Student: Which surface of the target, a nucleotide-binding universal stress UspA family protein from Micrococcales, does this 86-residue minibinder cover?

Target: MSVLVVASATTEGRAALLEGVAEARRRATTLQWCNVGSTPVDGAAELLAGVEASQVTRDPHQDPIDAVLDVVAAGDVEVLVVGARRRSPLGKLVLGSMAQRLILDSPVPVLTVKPAAGAGGGRGSGS

Starting binder: NAEERYNAVALIPAKNEDGEIEYFLILMLPPDENDDVIFFQRVGPITKDKKIVKKLKKLFKEMTKIAKEKGLTRKEAKEIVKKALQ

Here is the predicted structure of the unmutated complex.
């Protein structure tokens, strides 16, 4: 079983990689990641340090969300990780079209990740 | 076992490609107080059928109570929806 990360060379896509690493560690499993953007994800090797990870290569002519869903359908993915933005002044979670498509069509749970706002989150170490 | 136990339910309207409004139920679990990371799981159909939507609205209220009181797993929620839509 694996964690599958929907990554990109954006703040959201890199945040998804980081949370995917943490999730793979919590589950004691491997990580797969798919770059759904057109540019390489800078610093991916550093972000992925400490987990067993492999990159999914996709056909650049295929819709990247369909490519991600094909990997999930192949049967070894237990959770999908994707970046999201909170854009509402009222604090409501606002999903991008990519995250919405994944939530609608994924047979496995989708974990959404908002990039840190720069406020130091004291995510205390639970022991 | 690390099976998520969802604590919230939402009934979501969404436009399809034809501009029509469809509805679906979604389970939600914010894993910590920050809400930076949220698990989502859709359960049941995506539908514009008015009879089914009425049932989903009733399920939304019932499942929200259960989720708040004791939580719901994906398997439990799928079974509740399946029985209600038979």
């Amino acid at each position: 079983m694996s964690v599958l990360v929907v990554a990109s060379a954006t703040t959201e896509g890199r945040a998804a990689l980081l949370e995917g690493v943490a999730e793979a560690r919590r589950r004691a499993t491997t990580l797969q990641w798919c770059n759904v953007g057109s540019t390489p994800v800078d610093g991916a090797a550093e972000l992925l340090a400490g987990v067993e990870a492999s990159q999914v290569t996709r056909d650049p002519h295929q819709d990247p969300i369909d490519a991600v869903l094909d990997v999930v359908a192949a049967g070894d993915v237990e959770v999908l990780v994707v970046g999201a933005r909170r854009r509402s002044p009222l604090g409501k979670l606002v999903l991008g079209s990519m995250a919405q498509r994944l939530i609608l069509d994924s047979p496995v749970p989708v974990l959404t990740v908002k990039p840190a706002a720069g406020a130091g989150g004291g995510r205390g170490s639970g022991s | 076992n690390a099976e998520e136990r969802y604590n919230a339910v939402a009934l979501i309207p969404a436009k399809n490609e034809d501009g029509e409004i469809e509805y679906f139920l979604i389970l939600m679990l914010p894993p910590d107080e920050n809400d930076d990371v949220i698990f989502f799981q859709r359960v049941g159909p995506i539908t514009k059928d008015k009879k089914i939507v009425k049932k989903l609205k009733k399920l939304f209220k019932e499942m929200t109570k259960i989720a708040k009181e004791k939580g719901l797993t994906r398997k439990e929620a799928k079974e509740i929806v399946k029985k209600a839509l038979q």

Tutor: It covers a strand and the neighbouring helices and loops. The binder's third strand pairs with the target backbone at Val110 and Thr112, while hydrophobic side chains cover target Ile103, Leu104 and Leu111. All structures and binding effects here are computed, not measured.

Student: How does the binder substitution p.Ile38Tyr fare?

Tutor: Ile38 hydrogen-bonds through its backbone to target Thr112. Predicted affinity falls. No reliable pose emerges, so contacts cannot explain why.

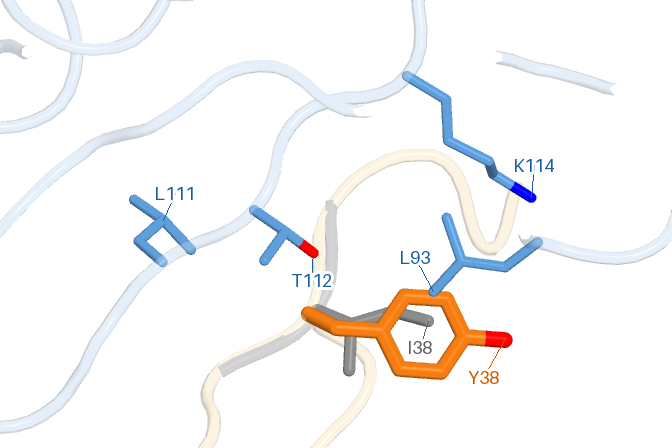
p.Ile38Tyr, old side chain gray and new orange, with target Leu93, Leu111, Thr112 and Lys114 in blue. Each close-up shows one of several predicted models, with close polar atoms joined by dashes; the text goes by what most predictions agree on, which may be fewer bonds.

Student: What about p.Pro31Arg?

Tutor: This loop proline has no lasting target contact. Predicted affinity rises sharply, making this candidate the incumbent, the design that further substitutions build on. Arg31 forms a salt bridge with target Glu23 and rests against target Arg26; the attraction probably outweighs the repulsion between arginines.

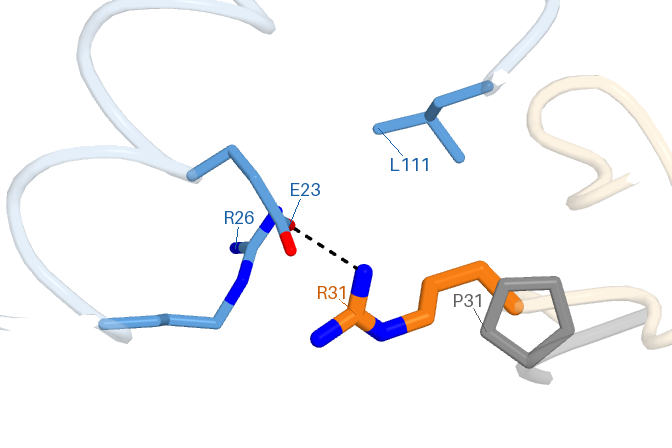
p.Pro31Arg with target Glu23, Arg26 and Leu111.

Student: And p.Phe39Tyr + p.Phe40Tyr, in the third strand?

Tutor: Phe39 contacts target Val79 and Leu111; Phe40 contacts target Leu93, Ile103 and Thr112. Predicted affinity is about unchanged, so both phenylalanines stay. Tyr39 gains a hydrogen bond to target Glu23 while Tyr40 loses target Leu93, possibly offsetting effects.

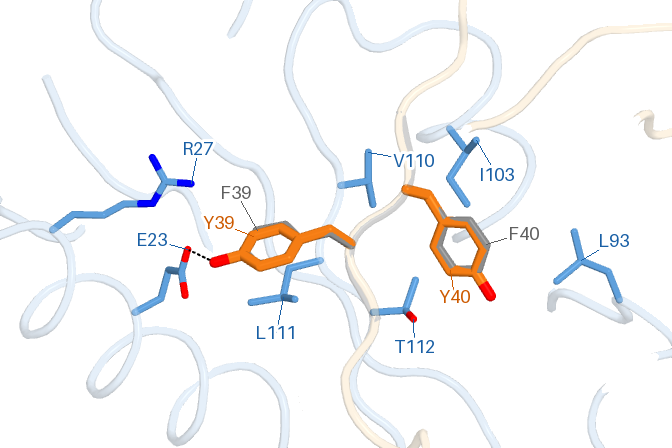
p.Phe39Tyr + p.Phe40Tyr with target Glu23, Leu93, Ile103 and Leu111.

Student: What does p.Arg31Glu do?

Tutor: It replaces the arginine paired with target Glu23. The candidate is expected to be a weaker binder. Glu31 only grazes target Leu111, and the lost charge pairing is the likely cost.

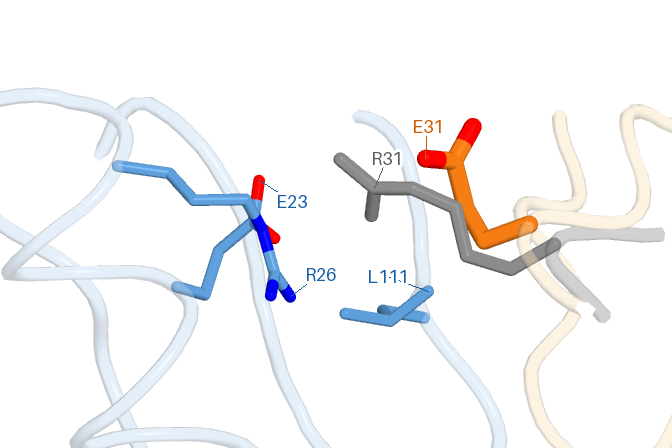
p.Arg31Glu with target Glu23, Arg26 and Leu111.

Student: And p.Arg42Gln?

Tutor: Arg42, in the third strand, lies against target Leu104 and hydrogen-bonds to its backbone. Predicted affinity is much lower. Gln42 merely brushes target Ile103 and Leu104, apparently too short to keep that bond.

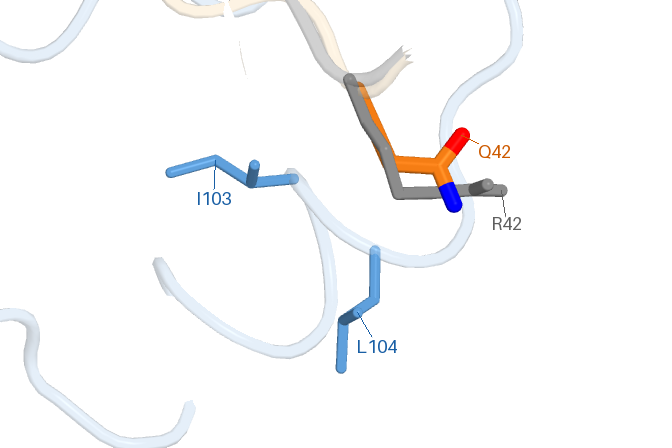
p.Arg42Gln with target Ile103 and Leu104.

Student: What happens with p.Tyr6Gly?

Tutor: Tyr6, in a loop, lightly touches target Pro109. Predicted affinity falls steeply. Gly6 has no stable contact, the binder shifts, its Glu4 loses a salt bridge to target Arg27, and its Arg42 stops packing against target Leu104. The ring may support the binder's local shape.

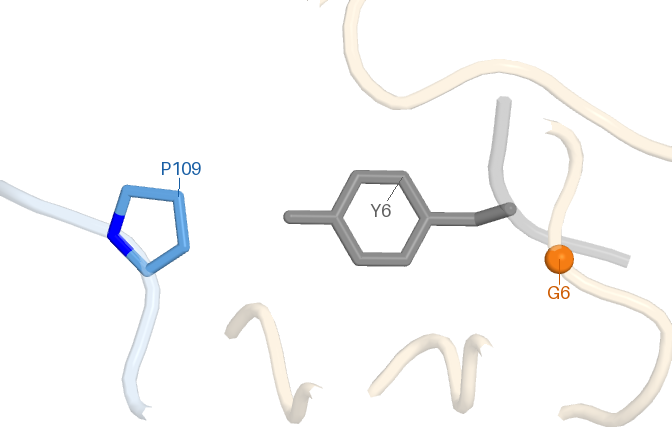
p.Tyr6Gly with target Pro109.

Student: And p.Tyr6Asp?

Tutor: It replaces the same tyrosine beside target Pro109. A much weaker binder is expected. Asp6 makes no steady contact and binder Glu4 again loses its salt bridge, suggesting that the problem goes beyond glycine's flexibility.

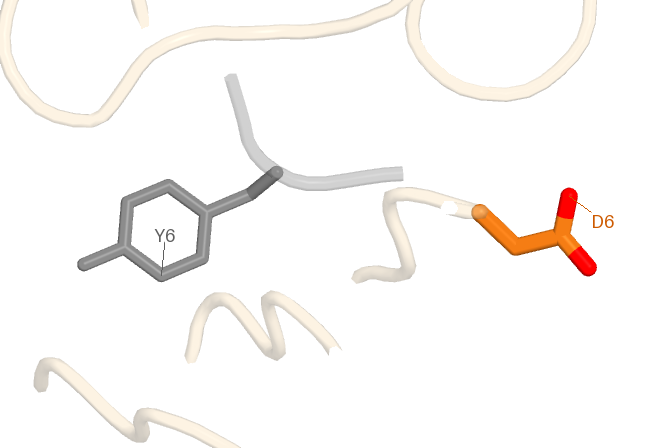
p.Tyr6Asp, with the old binder overlaid on the new pose.

Student: How about p.Asp35Tyr?

Tutor: This loop aspartate's backbone hydrogen-bonds to target Arg86. Predicted affinity holds roughly level, and the incumbent stays. Tyr35 only skims target Lys114, so the lost bond seems dispensable.

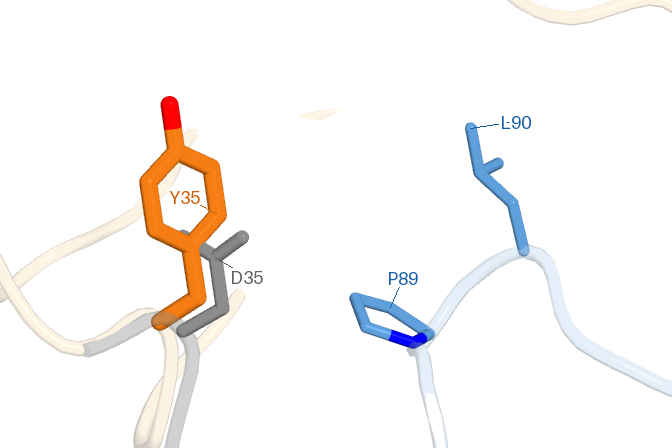
p.Asp35Tyr with target Pro89 and Leu90.

Student: What of p.Ile12Met + p.Ala14His, in the first strand?

Tutor: Ile12 rests on target Leu93, while Ala14 has no regular partner. Predicted affinity is higher, and both substitutions join Arg31 in the incumbent. Met12 touches that leucine lightly; His14 hydrogen-bonds to target Gln100 and packs against target Leu104. Histidine's longer reach plausibly helps, but the two contributions cannot be separated here.

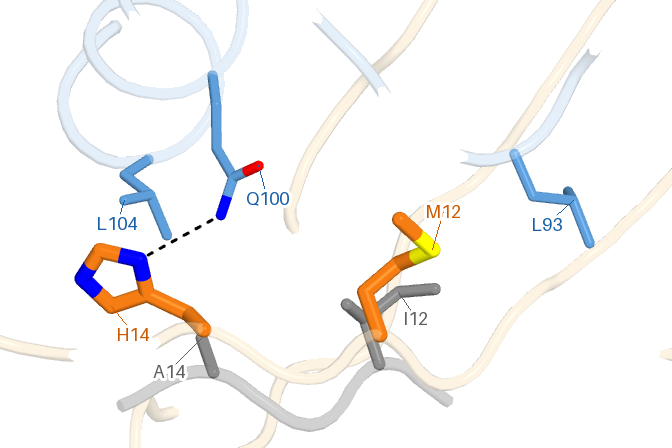
p.Ile12Met + p.Ala14His with target Leu93, Gln100 and Leu104.

Student: And p.Gln41Ala?

Tutor: Gln41, in the third strand, skims the target loop from Ser106 to Pro109. Predicted affinity hardly moves, so glutamine remains. Ala41 loses those touches and binder Asp35 loses its bond to target Arg86, suggesting that they contribute little.

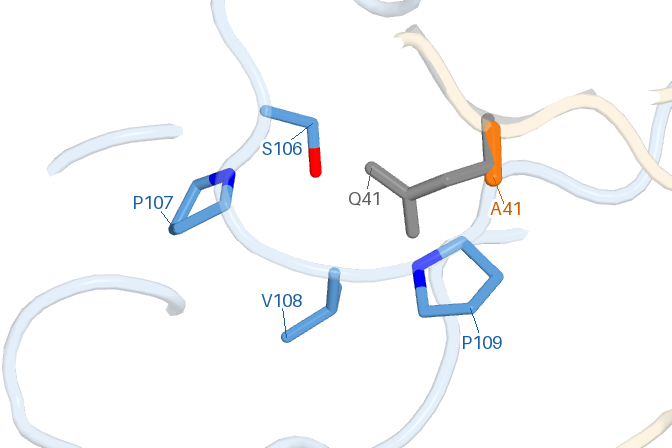
p.Gln41Ala with target Ser106, Pro107, Val108 and Pro109.

Student: What follows from p.Phe39Leu?

Tutor: In the incumbent, Phe39 lies against target Val79, Pro109 and Leu111. Predicted affinity rises, and Leu39 is carried forward. It keeps the latter two contacts, while binder Arg31 now packs against target Leu111, though it also nears the like-charged target Arg27. A smaller hydrophobic side chain may let its neighbours settle closer.

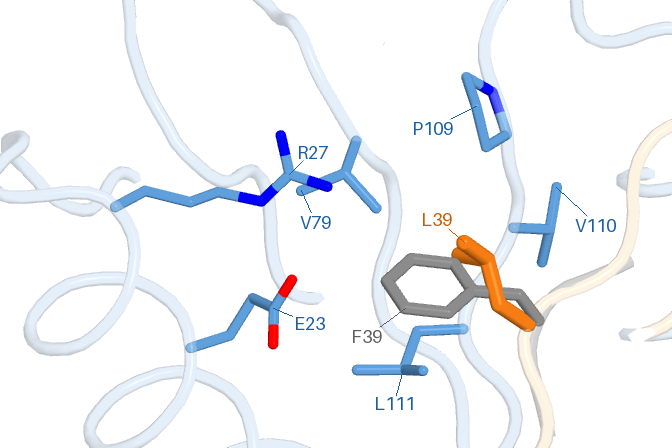
p.Phe39Leu with target Arg27, Val79, Pro109 and Leu111.

Student: And p.His14Leu?

Tutor: His14 bonds to target Gln100 and contacts target Leu104. This candidate is expected to be a far weaker binder. Its pose is too uncertain to read, though leucine's side chain cannot make that hydrogen bond, which may matter.

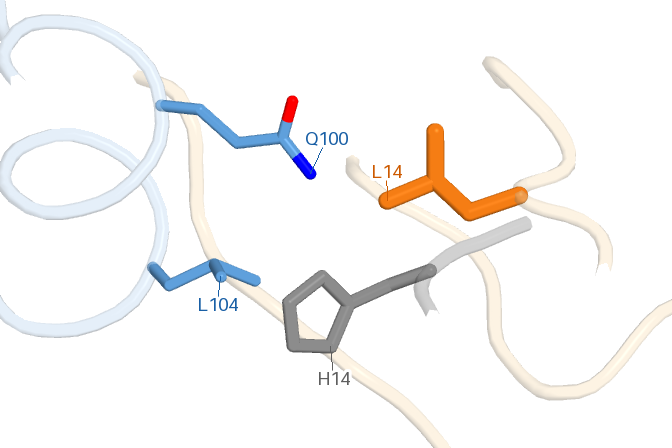
p.His14Leu overlaid on the earlier pose, with target Gln100 and Leu104.

Student: How does p.Tyr6His + p.Ile26Leu compare?

Tutor: Tyr6 grazes target Pro109, and Ile26, in the second strand, meets target Ile103. Predicted affinity is similar, and neither is kept. Leu26 preserves its contact. His6 has no steady one, yet binder Glu4 keeps its salt bridge, so another ring may stand in for tyrosine.

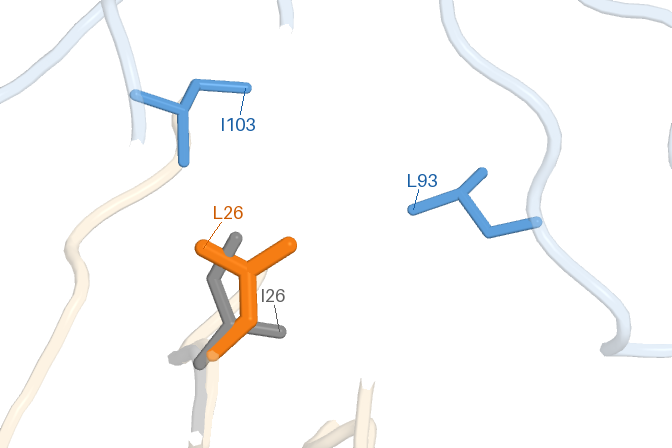
p.Ile26Leu with target Leu93 and Ile103.

Student: And p.Ile26Phe alone?

Tutor: It replaces the same isoleucine on target Ile103. Predicted affinity is essentially unchanged, leaving the incumbent in place. Phe26 has no persistent target contact, so this packing appears to matter little.

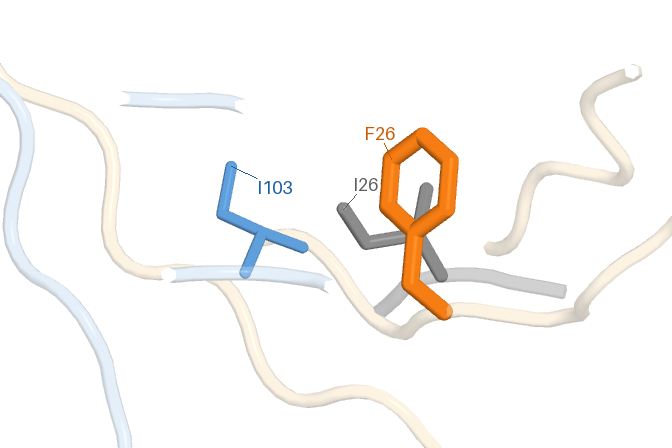
p.Ile26Phe with target Ile103.

Student: What about p.Asp36Leu?

Tutor: Asp36, just before the third strand, shares a backbone hydrogen bond with target Lys114. Predicted affinity falls heavily. Leu36 loses contact, the pose shifts, and binder Glu4 and Arg31 let go of target Arg27 and Leu111, respectively. Since leucine has the same backbone, aspartate may shape the loop or suit the nearby positive charges.

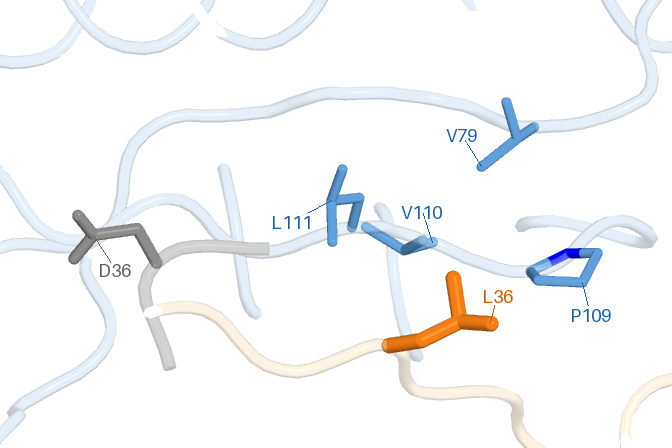
p.Asp36Leu, old binder overlaid on the new pose, with target Val79, Pro109, Val110 and Leu111.

Student: And p.Leu39Lys?

Tutor: Leu39 sits on target Pro109 and Leu111. Predicted affinity is far lower. Lys39 keeps both contacts but brings positive charge near target Arg27, which loses its salt bridge with binder Glu4. Repulsion and a charge on a hydrophobic patch probably both hurt.

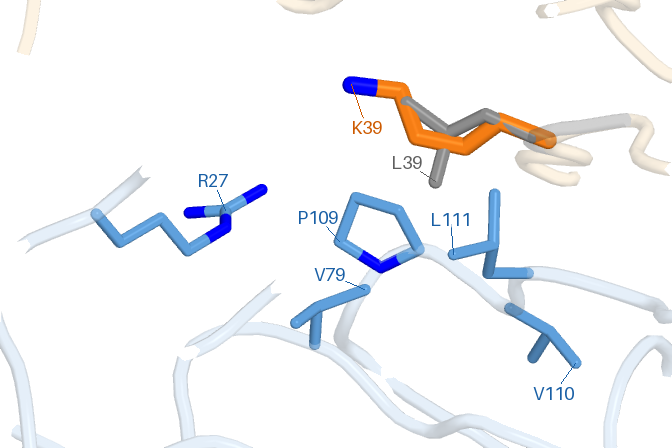
p.Leu39Lys with target Arg27, Pro109 and Leu111.

Student: How does p.Tyr6Ile + p.Met12Tyr do?

Tutor: Tyr6 brushes target Pro109, and Met12 now packs against target Leu93. A weaker binder is expected. Ile6 lacks steady contact, Tyr12 scarcely meets that leucine, and binder Glu4 loses its salt bridge. This echoes the other ringless residues at position 6, but either substitution could be responsible.

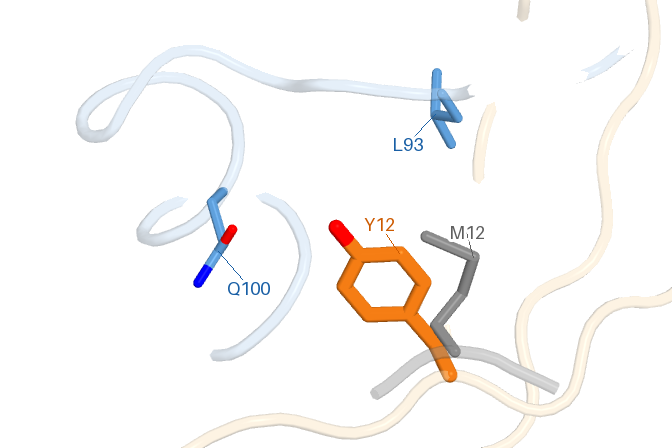
p.Met12Tyr with target Leu93 and Gln100.

Student: And p.Gln41Arg?

Tutor: Gln41 now rests on target Pro109. Predicted affinity stays about level, so the incumbent stands. Arg41 bonds to the backbone of target Pro107 and contacts target Val108 and Pro109, while binder Ile26 leaves target Ile103. The added contacts seem to bring no net benefit.

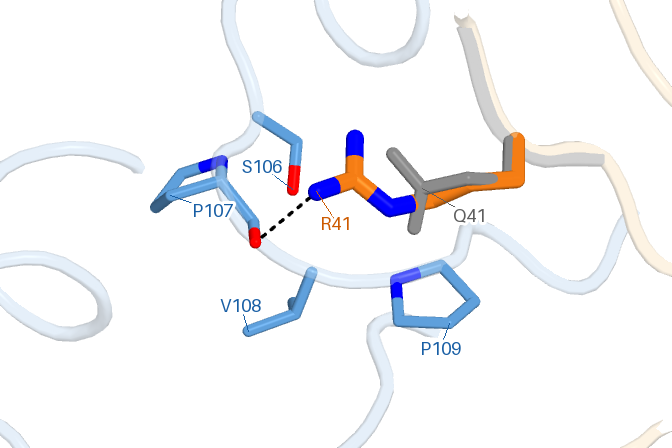
p.Gln41Arg with target Pro107, Val108 and Pro109.

Student: What about p.Ile38Gln?

Tutor: Ile38 now leans on target Arg86, besides its backbone bonds to target Thr112. Predicted affinity is much the same, and isoleucine stays. Gln38 retains those bonds, and binder Asp36 gains a salt bridge to target Arg86 and packing against target Lys114. Backbone pairing probably matters most here, with tyrosine perhaps too bulky.

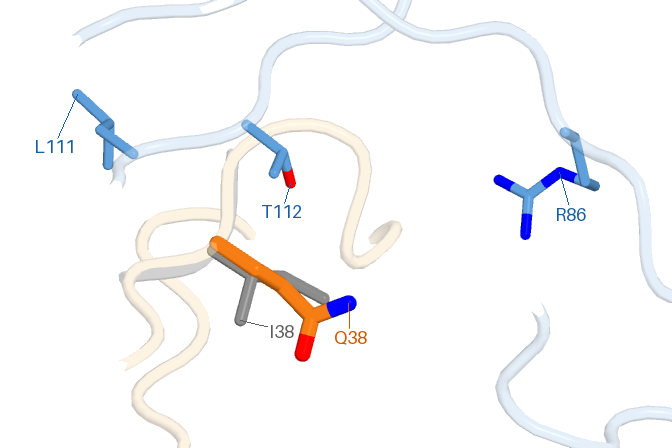
p.Ile38Gln with target Arg86, Leu111 and Thr112.

Student: Which candidate ranks highest overall?

Tutor: The one carrying p.Ile12Met + p.Ala14His + p.Pro31Arg + p.Phe39Leu, which is expected to be a much stronger binder than the start.

Its sequence: NAEERYNAVALMPHKNEDGEIEYFLILMLPRDENDDVILFQRVGPITKDKKIVKKLKKLFKEMTKIAKEKGLTRKEAKEIVKKALQ

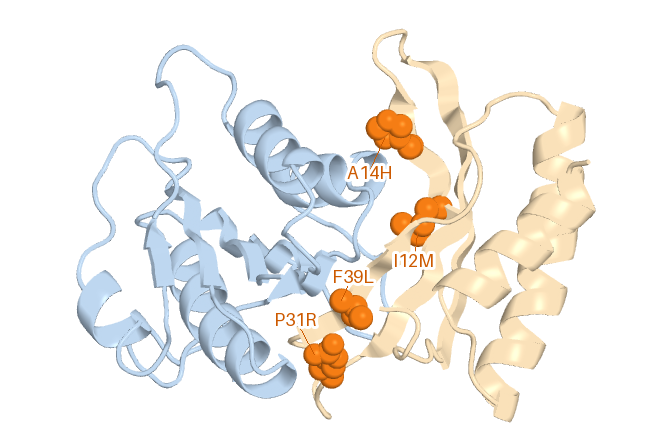
The whole final complex, target pale blue and binder pale orange, with side chains that differ from the start as orange spheres.

Student: So what does this target want from a binder?

Tutor: The predictions favor backbone pairing through binder positions 36, 38 and 40, with a medium-sized hydrophobic residue at 39 over target Pro109 and Leu111. Around that strand, they favor arginine at 31 for target Glu23, arginine at 42 for the backbone of target Leu104, and histidine at 14 for target Gln100. They also favor keeping aspartate at 36 and an aromatic ring at 6, while binder positions 26, 35 and 41 look tolerant. They argue against negative charge at 31, positive charge at 39, tyrosine at 38, glutamine at 42, leucine at 14 or 36, and glycine or aspartate at 6.